# Fitting a nanobody to HesB, one side chain at a time

How does a protein grip a surface where exposed backbone, nonpolar side chains and charged groups lie side by side? Each has its own chemical requirements, and all must give up water to accept a partner. This is the problem posed by a site on the Fe-S cluster assembly protein HesB from Actinomycetes, formed largely by strands and their neighboring loops.

The target sequence is: MLQLTENATTIVRSISEQSQGAGLRLASNAEPDGALSAALVPTAEAEDQVIEQEGARVFLDQGAAAELDDKILDAGMDASGNVQFGISQQG

The starting binder, a nanobody (VHH), is: EVQLVESGGGLVQPGRSLTLSCAASGFTSRILSMGWYRQAPGKQRELVAAIEGGKPEGADSVKGRFTISRDNAKNSIYLQMNSLRPEDTALYYCAAIRGGDWLTLYWGQGTQVTVSS

In silico complex, binder last:
Amino acid sequence: MLQLTENATTIVRSISEQSQGAGLRLASNAEPDGALSAALVPTAEAEDQVIEQEGARVFLDQGAAAELDDKILDAGMDASGNVQFGISQQG
Amino acid sequence: EVQLVESGGGLVQPGRSLTLSCAASGFTSRILSMGWYRQAPGKQRELVAAIEGGKPEGADSVKGRFTISRDNAKNSIYLQMNSLRPEDTALYYCAAIRGGDWLTLYWGQGTQVTVSS
């Protein structure tokens, strides 16, 4: 299953704590051939995989759950304070 | 330079309507999603509505009263707010996620909505 770094957990938790049920949704099957989609959403879809780690909520559609099963979500801030997310391999 | 500029806020009486606009500019790659948040004084910022893959979703607190829409040609989103209540008083923020090699979340400066008699 997708794992979050401590940085990603902190950032996504700040998003999730803003309202009950909210989180970061990642999807691959909703976009043209393999493109990863991302949105801040008020709740998961019924068939999403829900990853909850220390108050951070990440929702994955079926395709994203499969593609990201062996990946790590990381996050940080650029020099202007904008949040950036990146995906890397586990281990 | 990436910019999100909100507009359309103001003072309105309860029961009235407002339309907020958010224009995105300076994006060099595809905007994957956009949404509206609000923050009332002394409270945490809360998600109001989002649009992902053309599908609008609204928070339960505003469901049935607020409608999000998107004009992809203008890289703009709108929030139609109907039946406004005093508890809708807040600073309303636009947010966008940009695609590319990195997913980047951008925030606007906000537009004030005040609902009062």

Every structure and every effect on binding described here is a computational prediction, not a measurement. Numbering is sequential along each chain and follows no antibody scheme.

The nanobody meets HesB with its three binding loops, CDR1, CDR2 and CDR3, and part of its framework. Each candidate makes one mutation in the working design, meaning the best binder so far.

## CDR3 and CDR1

What happens when Leu105→Val shortens a side chain in CDR3? The candidate ranks far worse and is dropped. Leucine rests against the target's Leu40 and forms a backbone hydrogen bond with its Val83. Valine yields no reliable pose, so we can only infer that it reaches too little or branches awkwardly near the backbone.

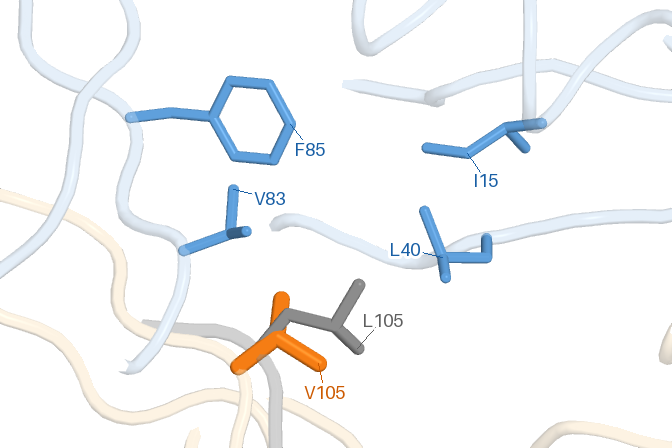
Leu105→Val near target Leu40 and Val83, with the old side chain gray, the new one orange and target residues blue. The close-ups each come from a single predicted structure, whose polar contacts are dashed; only those that persist from model to model count as bonds in the text.

How does Ser33→Pro fare in CDR1? It is predicted to bind far worse. Serine hydrogen-bonds to the backbone of target Ala38 and touches target Ala39. The variant cannot be placed with confidence, but proline lacks the hydroxyl and constrains the backbone, either of which could explain the loss.

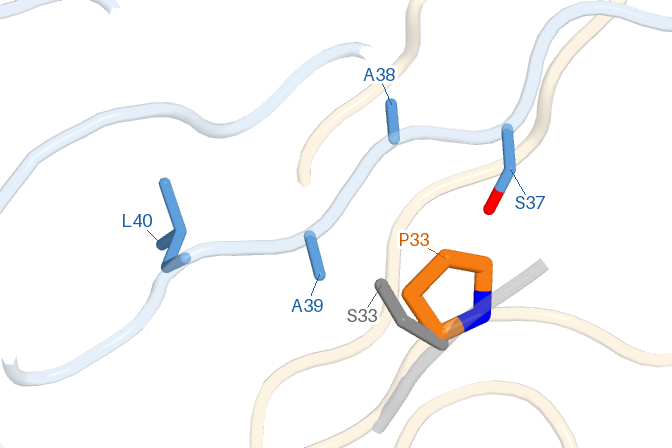
Ser33→Pro, overlaid on the earlier design's pose, beside target Ala38 and Ala39.

What does a larger side chain do in CDR3, with Leu105→Phe? The result is far inferior by the score. No dependable pose shows what becomes of leucine's contacts with target Leu40 and Val83. Since both smaller and larger replacements lose, shape probably matters here as well as hydrophobicity.

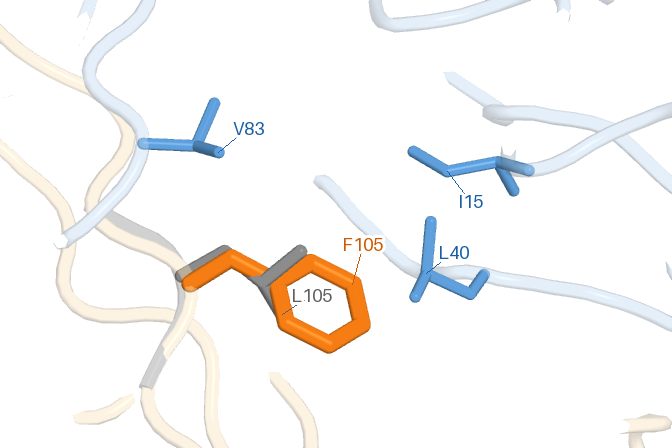
Leu105→Phe, overlaid on the earlier design's pose, near target Ile15, Leu40 and Val83.

What follows from Arg30→Tyr in CDR1? The modelled interaction gets weaker, and the starting sequence remains the working design. Arginine forms a salt bridge with target Glu31, which neutral tyrosine cannot reproduce. That is a plausible cause, although the variant's pose is uncertain.

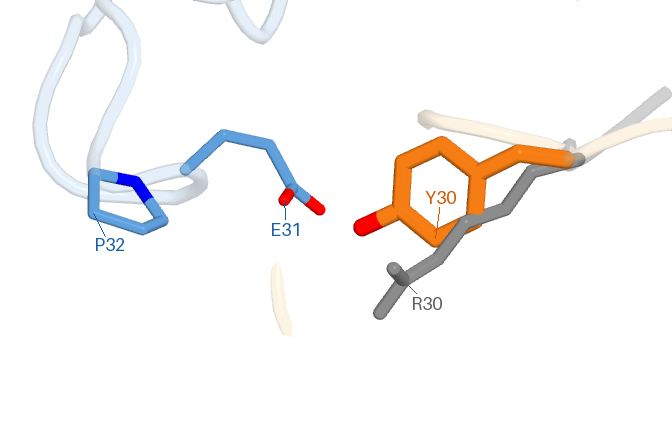
Arg30→Tyr beside target Glu31 and Pro32.

How does CDR3 respond to Leu103→Phe? This candidate ranks far better and becomes the working design. Leucine contacts only target Phe85, through packing and a backbone hydrogen bond. Phenylalanine keeps both and also reaches the target's Leu26, Leu36 and Ala38, apparently filling a nonpolar recess more completely. Elsewhere, hydrogen bonds appear between the backbone of binder Leu47 and target Ser19, and between binder Thr104 and target Gln84.

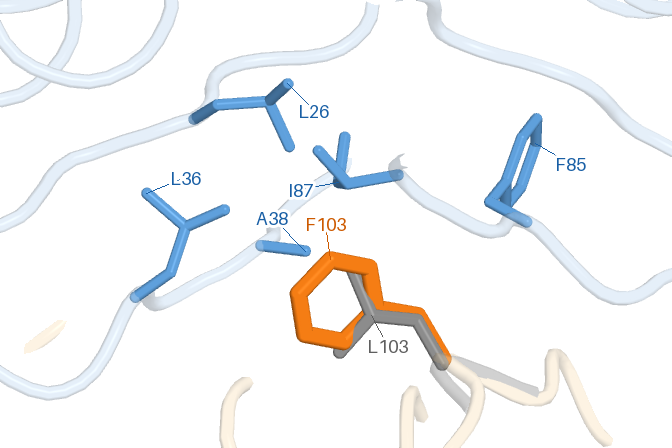
Leu103→Phe among target Leu26, Leu36, Ala38 and Phe85.

## CDR2 and the target's charged residues

What is the effect of Glu57→Asn in CDR2? It is expected to help, and it is carried forward. Glutamate lies against target Pro42 with its negative charge close to that of target Glu45. Asparagine keeps the proline contact, presumably relieves the repulsion, and hydrogen-bonds to the backbone of target Thr43. The binder's Leu47, Ala50 and Ala59 also gain contacts with the target's Leu40, Val41 and Pro42, respectively.

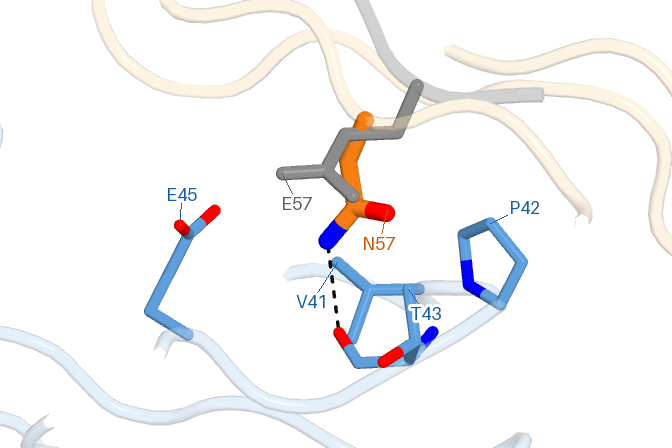
Glu57→Asn near target Pro42, Thr43 and Glu45.

And what of Glu52→Met in the same loop? It is superior by the score and joins the working design. Glutamate makes a salt bridge with target Arg25, hydrogen-bonds to target Ser37 and touches target Ala39. Methionine gives up the polar bonds but lies across the target's Arg25, Ala27, Ala30, Ser37, Ala38 and Ala39. Broad packing seems to outweigh the salt bridge, perhaps because stripping water from a charged group is costly.

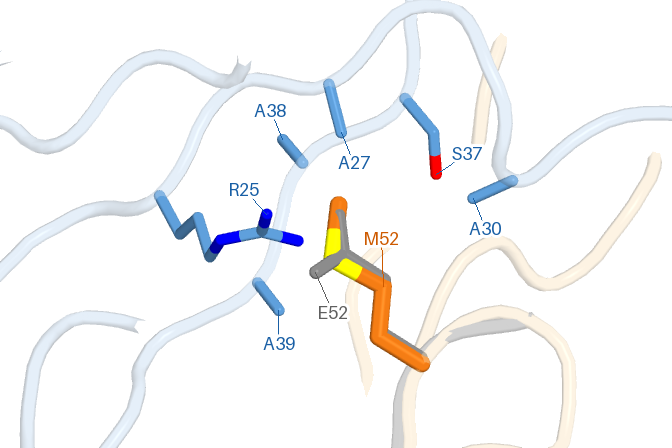
Glu52→Met with target Arg25, Ala27, Ala30 and Ser37 through Ala39.

## Across the three binding loops

Does adding a hydroxyl in CDR3, with Phe103→Tyr, change anything? The candidate ranks about the same, so phenylalanine stays. Both rings contact the target's Leu36, Ala38 and Phe85, and the backbone hydrogen bond persists. The hydroxyl appears to be accommodated without finding a partner.

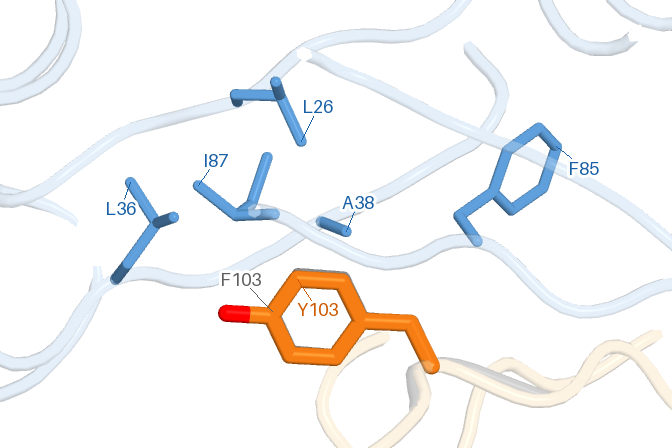
Phe103→Tyr among target Leu36, Ala38 and Phe85.

How does the shorter polar side chain of Asn57→Ser perform in CDR2? Predicted binding is essentially unchanged, and asparagine is retained. Serine still touches target Pro42 but lacks the hydrogen bonds that asparagine now makes to target Thr43 and Glu45, and binder Ala59 loses its contact with that proline. This suggests that the earlier gain owes more to removing the negative charge than to adding hydrogen bonds.

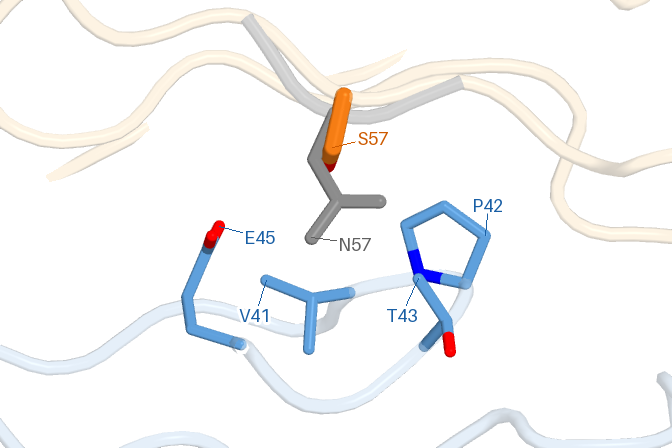
Asn57→Ser near target Pro42, Thr43 and Glu45.

What does a ring contribute in CDR1, with Leu32→Phe? The candidate is level by the score and is not adopted. Leucine touches target Ser37, while phenylalanine adds target Glu31 and Ala35, and binder Phe103 also reaches that serine. Additional contacts evidently need not strengthen a modelled interaction.

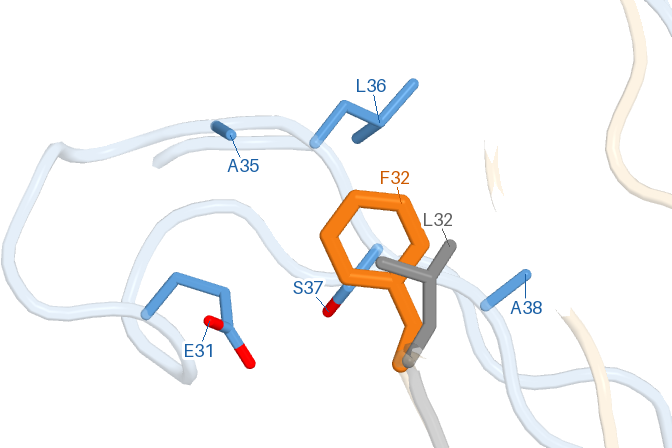
Leu32→Phe beside target Glu31, Ala35 and Ser37.

What if Phe103→Met swaps the CDR3 ring for a flexible chain? The modelled interaction holds about steady, and phenylalanine remains. Methionine loses target Leu36 but keeps target Ala38 and Phe85, including the backbone bond, while the backbone of binder Leu32 gains a hydrogen bond to target Ser37. Aromaticity thus seems optional. Phenylalanine, tyrosine and methionine all reach target Ala38, which the original leucine does not.

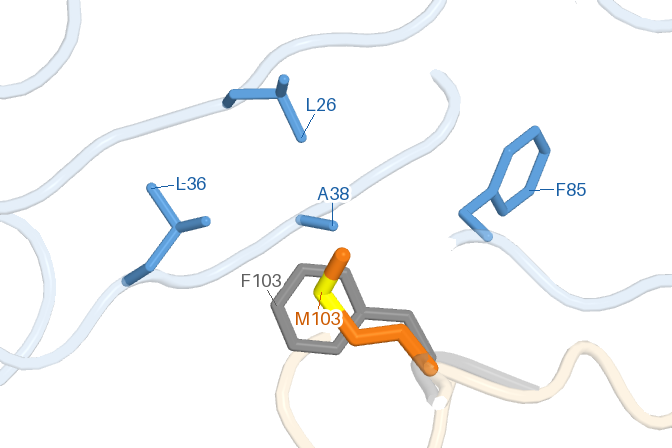
Phe103→Met among target Leu26, Leu36, Ala38 and Phe85.

What comes of adding a side chain to CDR2 with Gly58→Val? The ranking hardly moves, so glycine stays. Either residue only grazes target Pro42, although binder Asn57 picks up a contact with target Val41. The position is probably too peripheral for this mutation to matter.

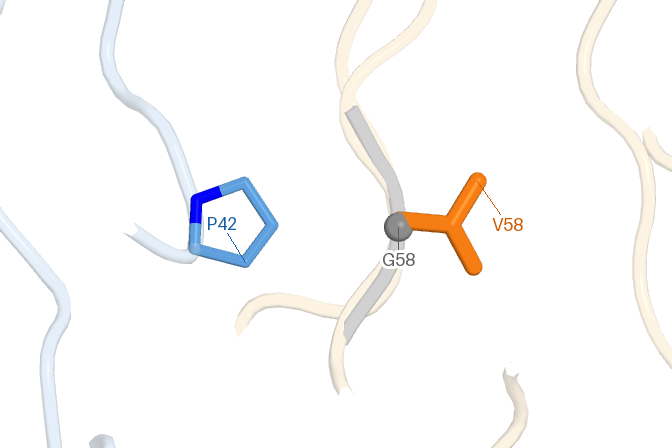
Gly58→Val beside target Pro42.

## CDR2 and CDR3 along the target's strands

How does Ala50→His fare at the base of CDR2? It is predicted to bind worse. Both residues touch target Val41, but binder Leu47 loses its hydrogen bond to target Ser19 and its contact with target Leu40. Binder Met52 also trades target Ala30 for target Leu26. The larger side chain may be nudging its neighbors out of position.

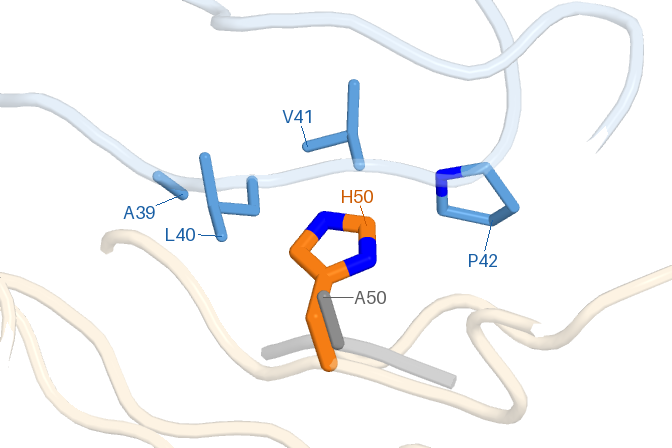
Ala50→His near target Ala39, Leu40, Val41 and Pro42.

Does removing a hydroxyl at the end of CDR3, with Tyr106→Phe, matter? It is expected neither to help nor to hurt, and tyrosine is kept. Each ring rests against target Asn82, suggesting that this contact does not depend on the hydroxyl.

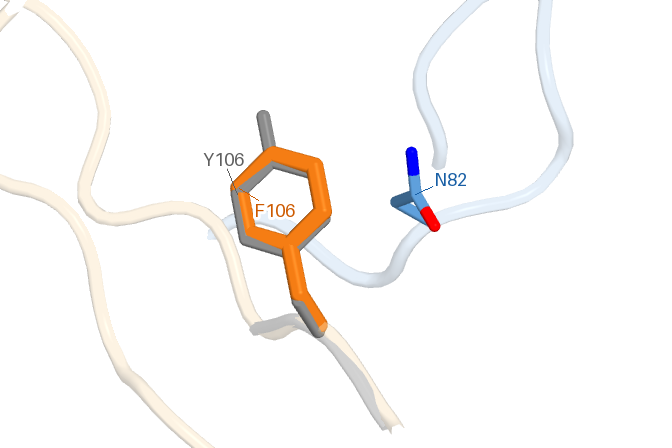
Tyr106→Phe beside target Asn82.

What about a purely nonpolar replacement in CDR2, Ala50→Ile? It ranks worse, leaving alanine in place. Isoleucine keeps target Val41 and adds target Ala39. However, binder Leu47 loses its bond to target Ser19, and binder Met52 and Lys55 lose packing against target Ala30 and Glu45, respectively. Histidine and isoleucine differ chemically, so bulk is the likely shared problem.

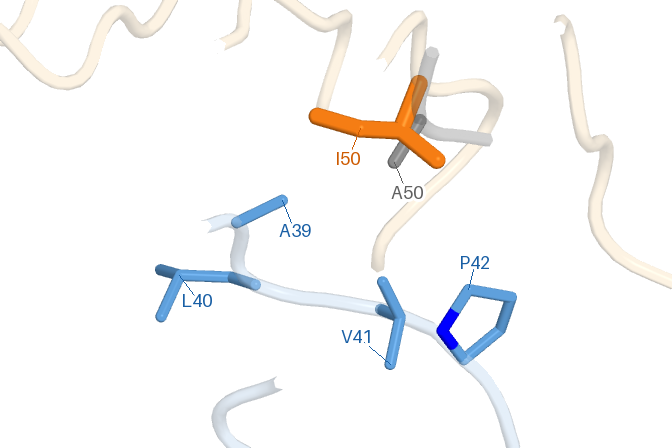
Ala50→Ile near target Ala39 and Val41.

How does CDR2 take the small, polar side chain of Met52→Ser? The modelled interaction weakens, and methionine stays. Serine only brushes the target's Ser37 and Ala39, leaving most of methionine's patch uncovered. This supports the inference that methionine contributes through reach and packing, beyond simply lacking a charge.

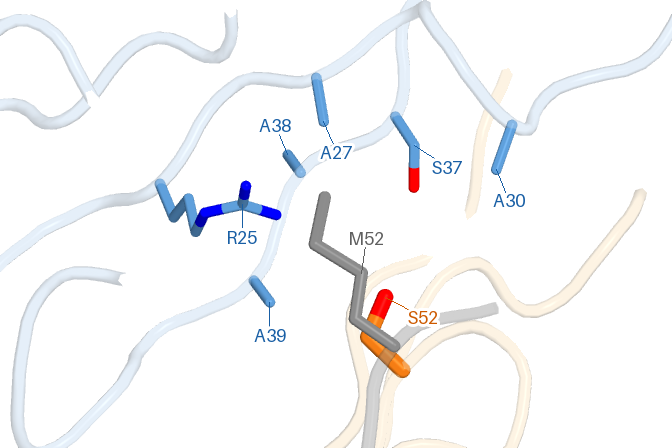
Met52→Ser with target Arg25, Ala27, Ser37 and Ala39.

What happens when Phe103→Glu puts a charge in CDR3? The candidate is inferior by the score and is set aside. The backbone bond to target Phe85 survives, but packing against the target's Leu36, Ala38 and Phe85 disappears. Binder Trp102 gains contacts with target Asp74 and Ala75, while binder Lys55 loses packing against target Glu45. A carboxylate probably suits this nonpolar recess poorly.

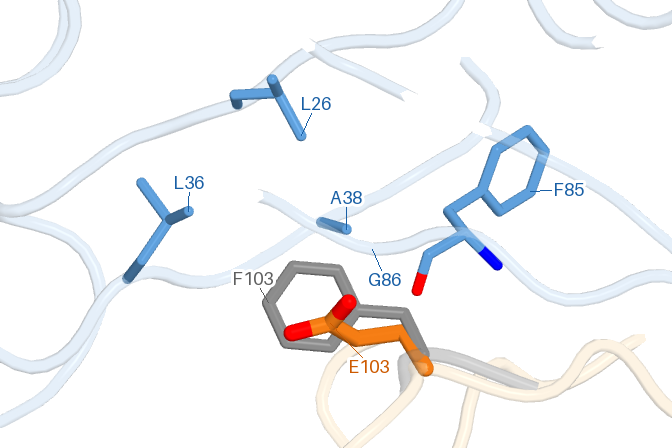
Phe103→Glu among target Leu36, Ala38 and Phe85.

How does Leu105→Phe behave in the CDR3 of the present working design? It is predicted to bind worse, a plain loss where the earlier one is large. This time the ring is modelled against target Leu40 and Val83 with the backbone bond intact, just like leucine. The contacts do not explain the result, though it fits a preference for leucine's shape.

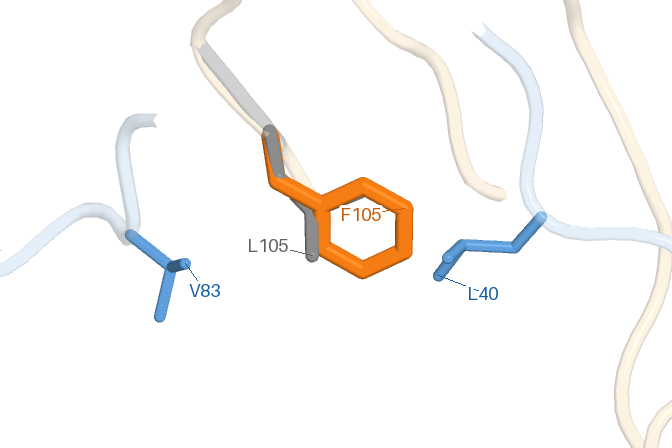
Leu105→Phe beside target Leu40 and Val83.

## The whole interface

The best design overall combines Leu103→Phe, Glu57→Asn and Glu52→Met. It ranks far better than the start, and its interface is predicted with confidence.

Its sequence is: EVQLVESGGGLVQPGRSLTLSCAASGFTSRILSMGWYRQAPGKQRELVAAIMGGKPNGADSVKGRFTISRDNAKNSIYLQMNSLRPEDTALYYCAAIRGGDWFTLYWGQGTQVTVSS

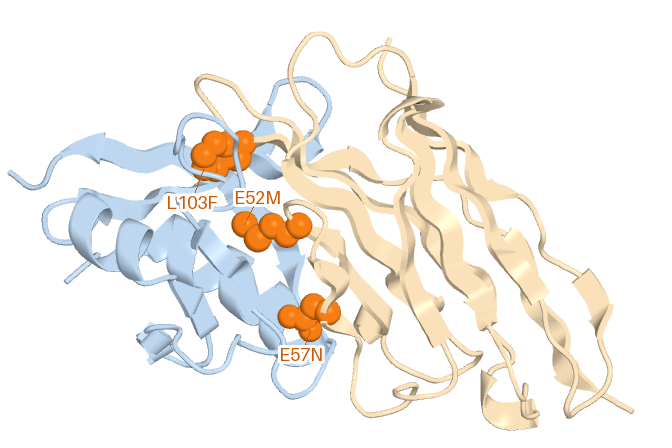
The final complex, with HesB pale blue, the nanobody pale orange and the side chains that differ from the start as orange spheres.

What, then, does HesB want from a binder? The predictions favor a CDR3 that pairs its backbone with target Val83 and Phe85 while covering the nonpolar surface alongside. At binder position 103, they favor a far-reaching, largely nonpolar side chain (phenylalanine, tyrosine or methionine) over leucine or glutamate. At binder position 105, leucine is preferred to both valine and phenylalanine.

In the binder's CDR2, they favor methionine's broad packing at 52, a neutral polar residue at 57 and a small alanine at 50. In CDR1, they support keeping Arg30 for its salt bridge and Ser33 for its hydrogen bond, though each is compared with only one alternative. Binder positions 32, 58 and 106 tolerate the mutations tried without benefiting from them.

By these predictions, the main things to avoid in the binder are negative charge at 57 or 103, added bulk at 50, a short side chain at 52, proline at 33 and a change of shape at 105.